The chemical problem on this SCP2 sterol-binding domain-containing protein from Bacilli is one of mixed surfaces. The site sets methionines and branched hydrophobic side chains among hydroxyl groups, exposed backbone and a lysine, so a binder has to cover the greasy parts without stranding the polar ones. The binder here is a nanobody. All structures and binding effects described are computed predictions, not measurements.

Target sequence: MSAQEVLQKIVEKVNREPGEVQGMNVIYQFELSNQETHQVRLHHDQAAYTEGSPEKADCTLICSQENFIKLVEGKLNPTTAMMTGKLKIKGNLSLAVKLQSILKAYQ

Starting nanobody: EVQLVESGGGLVQPGGSLTLSCAASGFTSSINIMAWYRQAPGKKRELVAFIYSSGIEKYMDSVKGRFTISRDNAKNSVYLQMNSLRAEDTAVYYCAAATPNSDQLSWGQGTLVTVSS

Predicted starting complex, target first:
Amino acid sequence: MSAQEVLQKIVEKVNREPGEVQGMNVIYQFELSNQETHQVRLHHDQAAYTEGSPEKADCTLICSQENFIKLVEGKLNPTTAMMTGKLKIKGNLSLAVKLQSILKAYQ
Amino acid sequence: EVQLVESGGGLVQPGGSLTLSCAASGFTSSINIMAWYRQAPGKKRELVAFIYSSGIEKYMDSVKGRFTISRDNAKNSVYLQMNSLRAEDTAVYYCAAATPNSDQLSWGQGTLVTVSS
């Protein structure tokens, strides 16, 4: 399953039950090692997927495609990944940590 | 044997300052990232700040502007300057470190910071 397909599934789950993202107004960006860039916007208790980087992101997560899939599937601990350099963060660290709880909720 | 030793904890009044120190020893490769975590009574351990070997610093919003993390790569040491302390900063503070070849964090024993009138 591609990173785009994985992110679109997460967006669908969030839109079905938005409780973990309620009140958020943020743009997450994912920069993968195959040079893919993806954005997920959380706004008005909804999520939207966009390819590329059309908007300025509040938090950018940089990792390999393999590690991204492991992270979303719960096979890679996000805190350990950040600390061991498998996941690099640009922007707001609190949003990166919040994404950790969002991913856990929608696994 | 890998060791992380924290020091500098204590009792301080609200608005006060403390400096925490952590010395790492026994690592066989370069330490990529050093971090401070804290655990308040009855709560989960949470990240406070971390610093890359390059010197790039990252902070949780709850401490941004009040805490400053720094490191000395030659001594494998990390520091946390805590200013404008609040009661909610009361916690055991833990030093953590990781190397690129590790899937796990190394942890210190913790140092208690109590912010109370």
């Amino acid at each position: 399953m591609s990173a785009q397909e994985v992110l679109q599934k997460i967006v669908e789950k969030v839109n079905r039950e938005p409780g973990e993202v309620q009140g958020m107004n943020v743009i997450y960006q994912f920069e993968l090692s195959n040079q893919e860039t993806h954005q997920v916007r959380l706004h008005h208790d909804q999520a939207a997927y966009t390819e590329g980087s059309p908007e300025k992101a509040d938090c950018t997560l940089i990792c390999s495609q393999e590690n991204f899939i492991k992270l979303v599937e719960g096979k890679l601990n996000p805190t350990t990944a950040m600390m061991t350099g498998k996941l690099k963060i640009k922007g707001n660290l609190s949003l990166a940590v919040k994404l950790q709880s969002i991913l856990k909720a929608y696994q | 044997e890998v060791q992380l030793v924290e020091s500098g904890g204590g009792l301080v009044q609200p608005g006060g300052s403390l400096t925490l120190s952590c010395a790492a020893s026994g690592f066989t490769s370069s330490i990529n990232i050093m971090a401070w975590y804290r655990q308040a009574p009855g709560k989960k351990r949470e990240l406070v700040a971390f610093i890359y070997s390059s010197g790039i610093e990252k902070y949780m919003d709850s401490v941004k502007g009040r805490f400053t993390i720094s490191r000395d790569n030659a001594k494998n040491s990390v520091y946390l300057q805590m200013n404008s302390l609040r009661a909610e900063d009361t916690a055991v503070y833990y030093c953590a470190a990781a190397t690129p070849n590790s899937d796990q964090l190394s942890w210190g024993q913790g140092t208690l910071v109590t912010v109370s009138s």

Numbering runs sequentially along each chain and follows no antibody scheme. Each mutant is made from, and compared with, the best design so far, called the reference.

In the starting model, binder Ile33, Ala35 and Leu105 gather around target Met83, while binder Leu47, Phe50, Lys58 and Met60 meet target Leu93. Binder Asp61 hydrogen-bonds to target Asn92 and Ser94, and binder Asp103 pairs with target Lys86.

K58F replaces the CDR2 lysine that rests against target Leu93. Against the reference, this mutant is predicted to lose heavily on affinity. No reliable bound arrangement emerges, so there are no contacts to explain why the ring fares badly in this background.

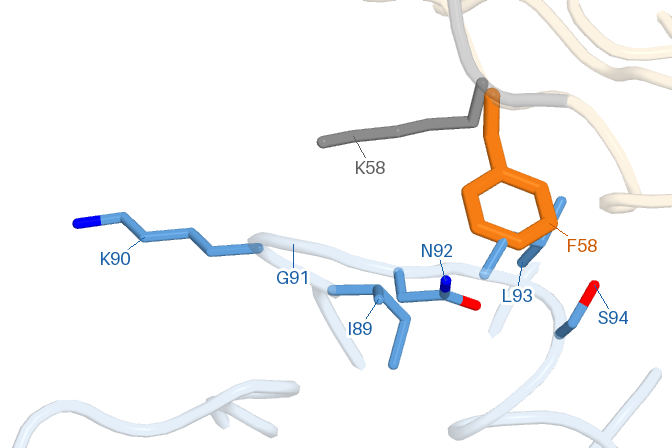
K58F overlaid on the reference pose, with the old side chain gray, the new one orange, and target Ile89, Lys90, Gly91, Asn92, Leu93 and Ser94 blue. Here and below, any dashes link polar atoms that lie close in one sampled model; the text goes by what most predictions agree on, which may be fewer bonds.

Y59W enlarges the next CDR2 residue, a tyrosine that only grazes target Leu93. Computed against the reference, the outcome is strongly negative for binding. The nanobody's placement becomes uncertain. With so little target contact, the tyrosine may matter mainly for supporting the binder's own structure.

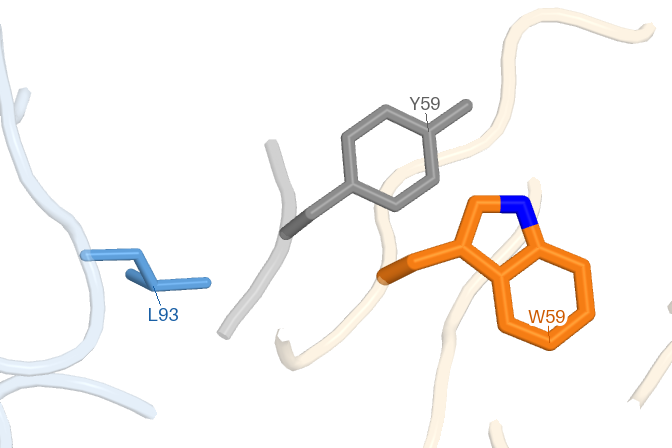
Y59W beside target Leu93.

Y59I and D103Y together replace that tyrosine and the CDR3 aspartate that forms a salt bridge with target Lys86. After these mutations, the binder is expected to show a loss in affinity relative to the reference. The complex is poorly defined, and the missing charge, the altered CDR2 or both could be responsible.

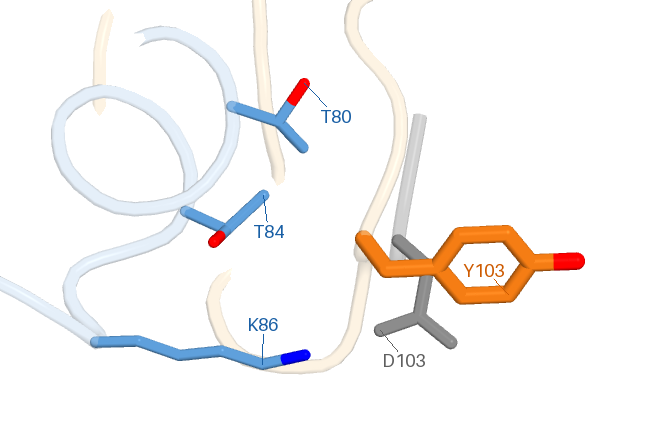
D103Y overlaid on the reference pose, near target Thr80, Thr84 and Lys86.

F50I exchanges a CDR2 ring lying against target Leu93 for a smaller, branched side chain. Against the reference, the mutant wins on predicted affinity. Ile50 touches both Leu93 and Met83 of the target, which suggests that an aliphatic group fits between them better than a flat ring does. This mutant becomes the reference.

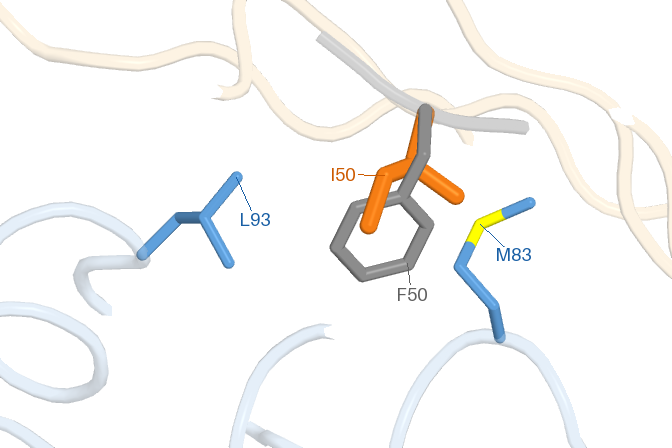
F50I with target Met83 and Leu93.

D103E lengthens the acid paired with target Lys86 by one methylene. The computed outcome is flat for binding, and the reference keeps its aspartate. Glu103 makes the same salt bridge, so the flexible lysine appears to accept either reach.

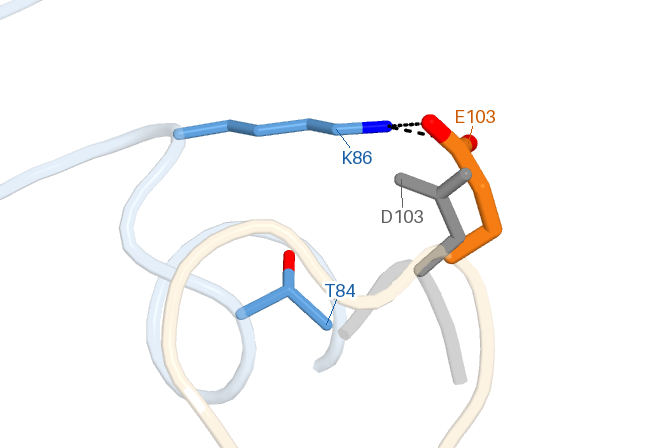
D103E with target Thr84 and Lys86.

L105I shifts the branch point of a CDR3 side chain that contacts target Met83. The binder is expected to show parity in affinity with the reference. Ile105 touches target Thr80 as well as Met83, and binder Leu47 picks up target Thr79, but the added contacts apparently bring no net benefit. The mutation is not carried forward.

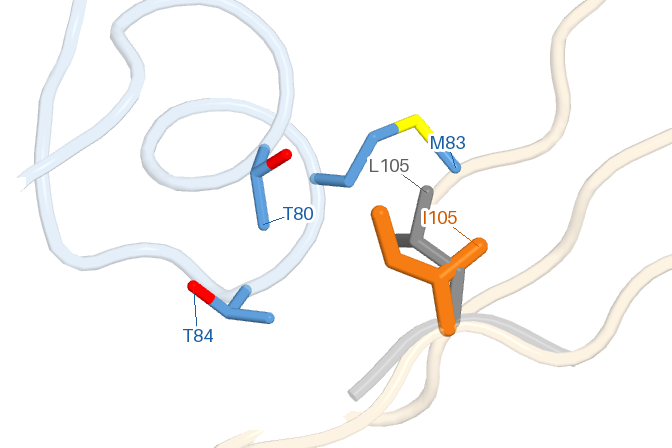
L105I with target Thr80, Met83 and Thr84.

S102L, at a CDR3 serine that brushes target Thr84, is combined with L105I beside target Met83. Against the reference, this mutant ties on modelled affinity, and neither mutation is kept. Ile105 meets target Thr80, Met83 and Thr84, and binder Leu47 again reaches target Thr79. Leu102 finds no lasting partner, so its hydrophobic surface probably goes unused.

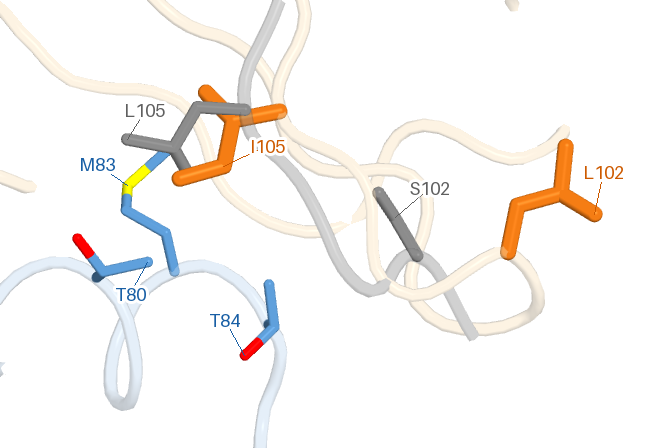
S102L and L105I with target Thr80, Met83 and Thr84.

A98S adds a hydroxyl to a CDR3 alanine that, in the reference, sits against target Met83. The computed outcome is sharply negative for binding, with no dependable pose. One plausible cause is that the hydroxyl enters a tight, nonpolar space where it sheds water without gaining a hydrogen bond.

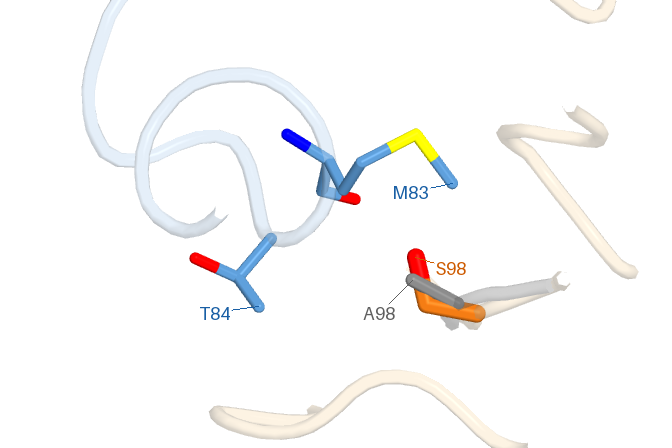
A98S overlaid on the reference pose, near target Met83 and Thr84.

Y59W and A97F enlarge two residues with only glancing contacts, the CDR2 tyrosine near target Leu93 and a CDR3 alanine near target Met83. The binder is expected to show a large loss in affinity relative to the reference. It cannot be placed with confidence. Y59W fares badly alone in the starting design and may be sufficient cause, leaving the effect of A97F unknown.

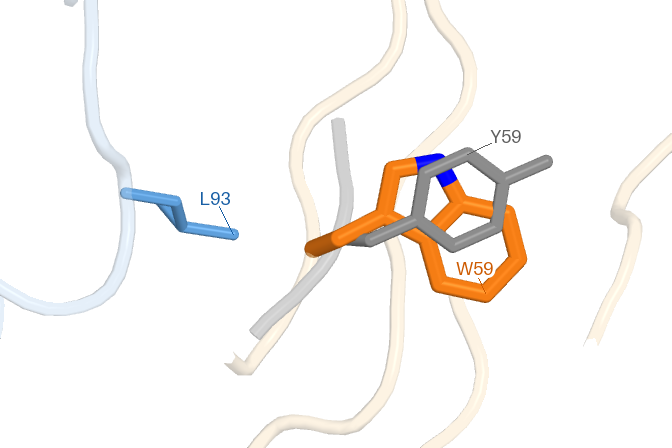
Y59W overlaid on the reference pose, near target Leu93.

D103G removes the side chain that pairs with target Lys86. Against the reference, the mutant is predicted to lose on affinity by a wide margin, and its position on the target is unresolved. Since glutamate is tolerated, the lost charge is the likely cause, although glycine may also loosen CDR3.

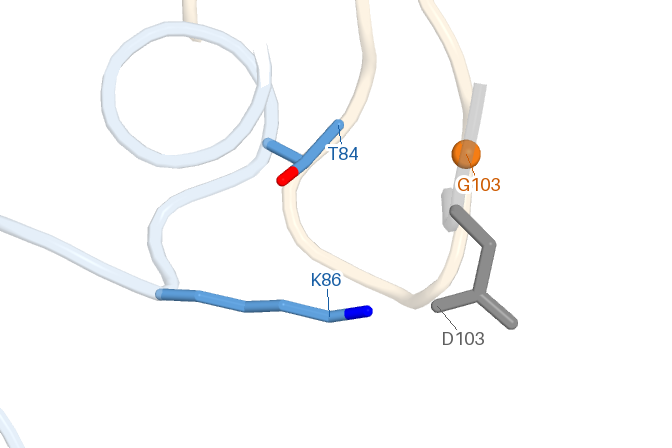
D103G overlaid on the reference pose, near target Thr84 and Lys86.

Y59F takes only the hydroxyl from the tyrosine at the edge of target Leu93. Computed against the reference, the outcome is strongly negative for binding. No trustworthy complex results, and the tyrosine's faint target contact does not explain so large an effect. The hydroxyl may serve within the nanobody, a role that tryptophan and isoleucine could not fill either.

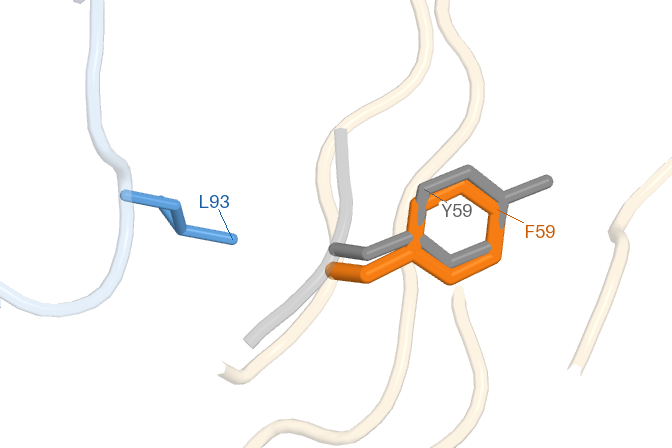
Y59F overlaid on the reference pose, near target Leu93.

A35K puts a long, charged side chain in place of the CDR1 alanine touching target Met83. After this mutation, the binder is expected to show a steep loss in affinity relative to the reference. The model settles on no clear binding mode, probably because lysine crowds the methionine and brings an unpaired charge into a hydrophobic contact.

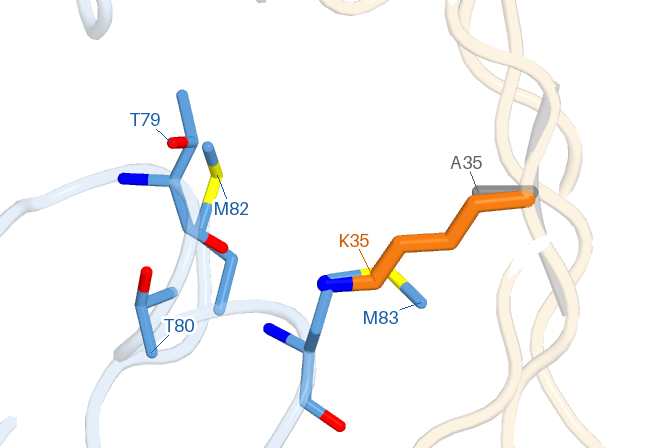
A35K overlaid on the reference pose, near target Thr79, Thr80, Met82 and Met83.

K58I and D103N neutralize the lysine against target Leu93 and the aspartate bridging to target Lys86. Against the reference, the mutant loses heavily on predicted affinity and has no well-defined pose. Asparagine keeps the shape of aspartate but cannot form a salt bridge, which fits a need for charge, though K58I may share the blame.

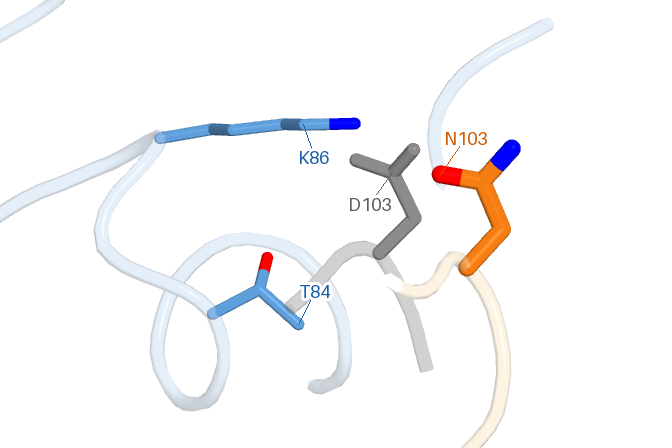
D103N overlaid on the reference pose, near target Thr84 and Lys86.

I50F restores the ring where isoleucine spans target Met83 and Leu93, while S102G trims the serine skimming target Thr84. The computed outcome is strongly negative for binding, and the docking is uncertain. Undoing F50I presumably costs something, but the size of the drop suggests that glycine contributes too, perhaps by making CDR3 more mobile.

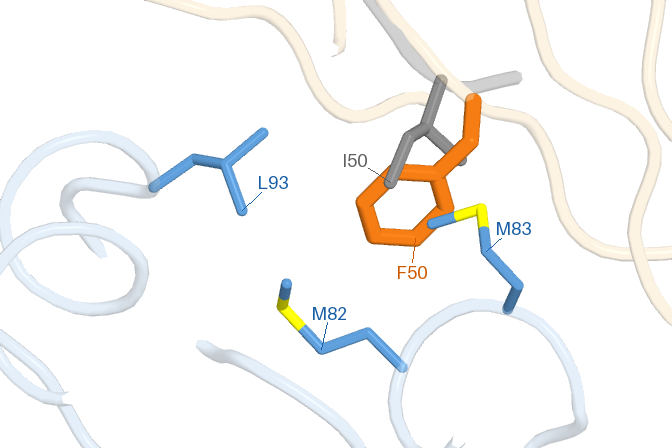
I50F with target Met82, Met83 and Leu93.

K58F and A98G put a ring in place of the lysine on target Leu93 and remove the methyl group against target Met83. After both, the binder is expected to show a gain in affinity over the reference. Phe58 covers target Ile89 as well as Leu93, while Gly98 is left with only a light touch on target Met83. The ring may extend the hydrophobic contact while glycine makes room for the methionine. K58F alone is strongly unfavorable in the starting design, so its effect seems to depend on binder Ile50, Gly98 or both. Neither new mutation can be credited separately, and the pair enters the reference.

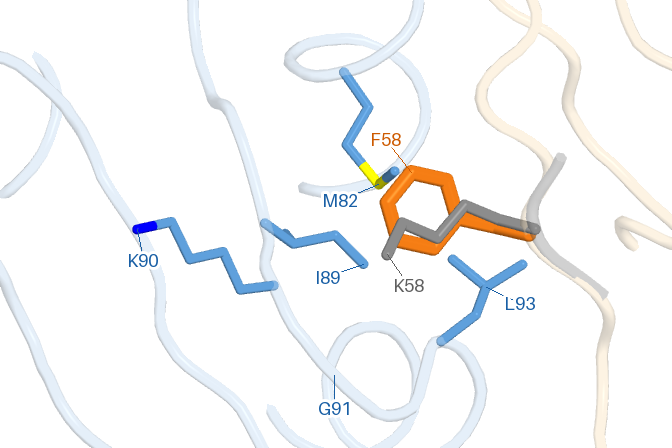
K58F with target Met82, Ile89, Lys90, Gly91 and Leu93.

F58V shrinks the side chain now lying across target Ile89 and Leu93. Against the reference, the mutant is predicted to lose badly on affinity, and no convincing pose remains. Valine is hydrophobic but probably too short to span the two residues.

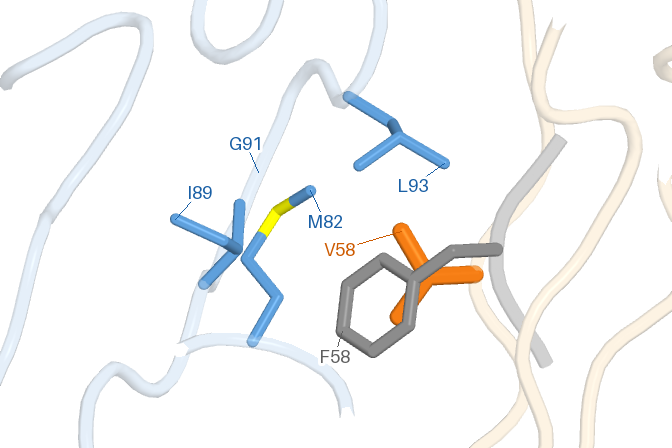
F58V with target Met82, Ile89, Gly91 and Leu93.

I33A cuts back a CDR1 isoleucine that contacts target Met83. Computed against the reference, the outcome is positive for binding. Ala33 retains that contact, and binder Asn32 gains a hydrogen bond to the backbone of target Met83. Binder Tyr52 now leans on target Met82 and hydrogen-bonds to its backbone. The smaller side chain likely lets its neighbors approach the target's main chain. This mutant becomes the reference.

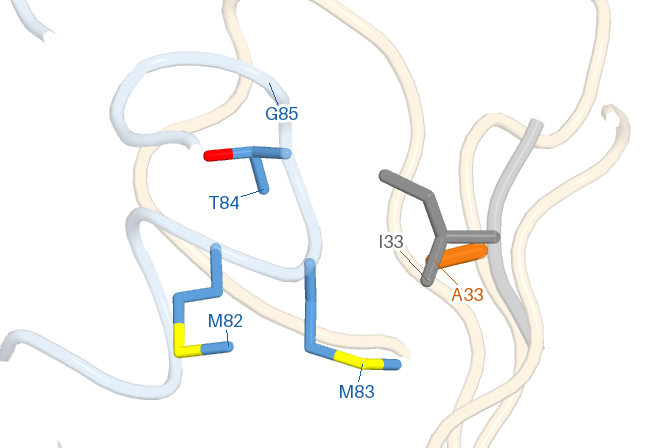
I33A with target Met82, Met83, Thr84 and Gly85.

A35V enlarges the alanine against target Met83, and T99R replaces a CDR3 threonine that scarcely reaches target Met83 and Thr84. The binder is expected to show a loss in affinity relative to the reference. Val35 still contacts the methionine and Arg99 stays peripheral, so the contacts offer no clear explanation. Crowding by valine and an unfavorable positive charge are both possible, and neither mutation is kept.

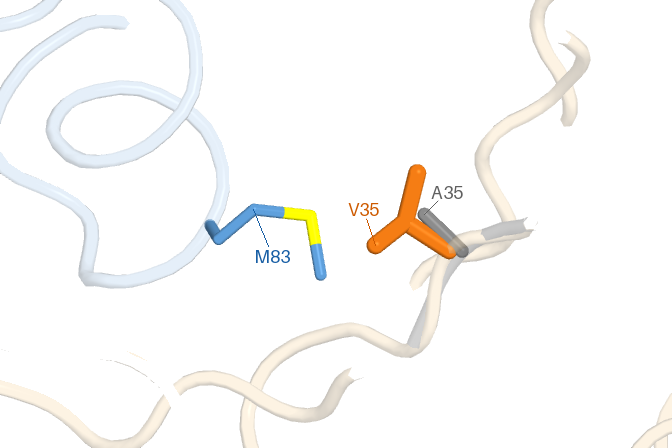
A35V beside target Met83.

The best design of the series carries I33A, F50I, K58F and A98G. It has a confidently modelled interface and ranks far above the start in predicted binding.

Its sequence is: EVQLVESGGGLVQPGGSLTLSCAASGFTSSINAMAWYRQAPGKKRELVAIIYSSGIEFYMDSVKGRFTISRDNAKNSVYLQMNSLRAEDTAVYYCAAGTPNSDQLSWGQGTLVTVSS

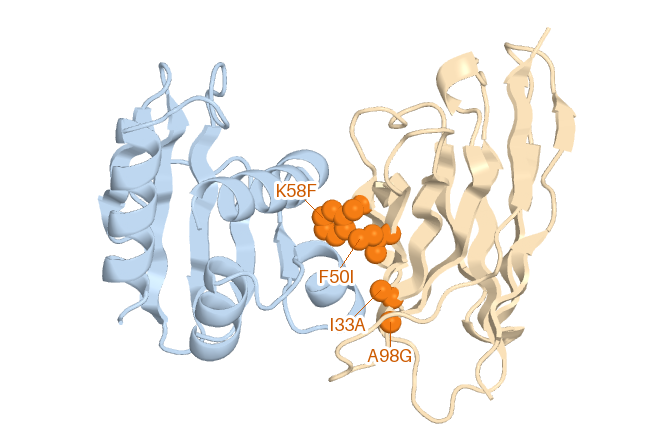
The whole final complex, with the target pale blue, the binder pale orange and the side chains that differ from the start as orange spheres.

On this target, the predictions favor a close hydrophobic fit around Met83 and Leu93, flanked by polar contacts. Near target Met83 they favor small binder residues: alanine at 33 and 35, and glycine at 98, the last tested only together with Phe58. Binder position 105 takes leucine or isoleucine. At binder position 50, isoleucine is preferred to phenylalanine, and in the final model it lies against target Met82 and Met83. Target Leu93 is covered by binder Leu47, Met60 and Phe58, whose ring also reaches target Ile89 but is favored only in designs that also carry Ile50 and Gly98.

Among the polar positions, the predictions favor an acid, aspartate or glutamate, at binder position 103 opposite target Lys86. The final model also has hydrogen bonds from binder Asn32 and Tyr52 to the target backbone, from the backbone of binder Ser102 to target Lys86, and from binder Asp61 to target Asn92 and Ser94, though none of these bonds is tested in isolation. Binder Tyr59 is best retained despite its slight contact. The binder changes that the predictions argue against are added bulk or polarity at 35 and 98, a short side chain at 58, and loss of the negative charge at 103.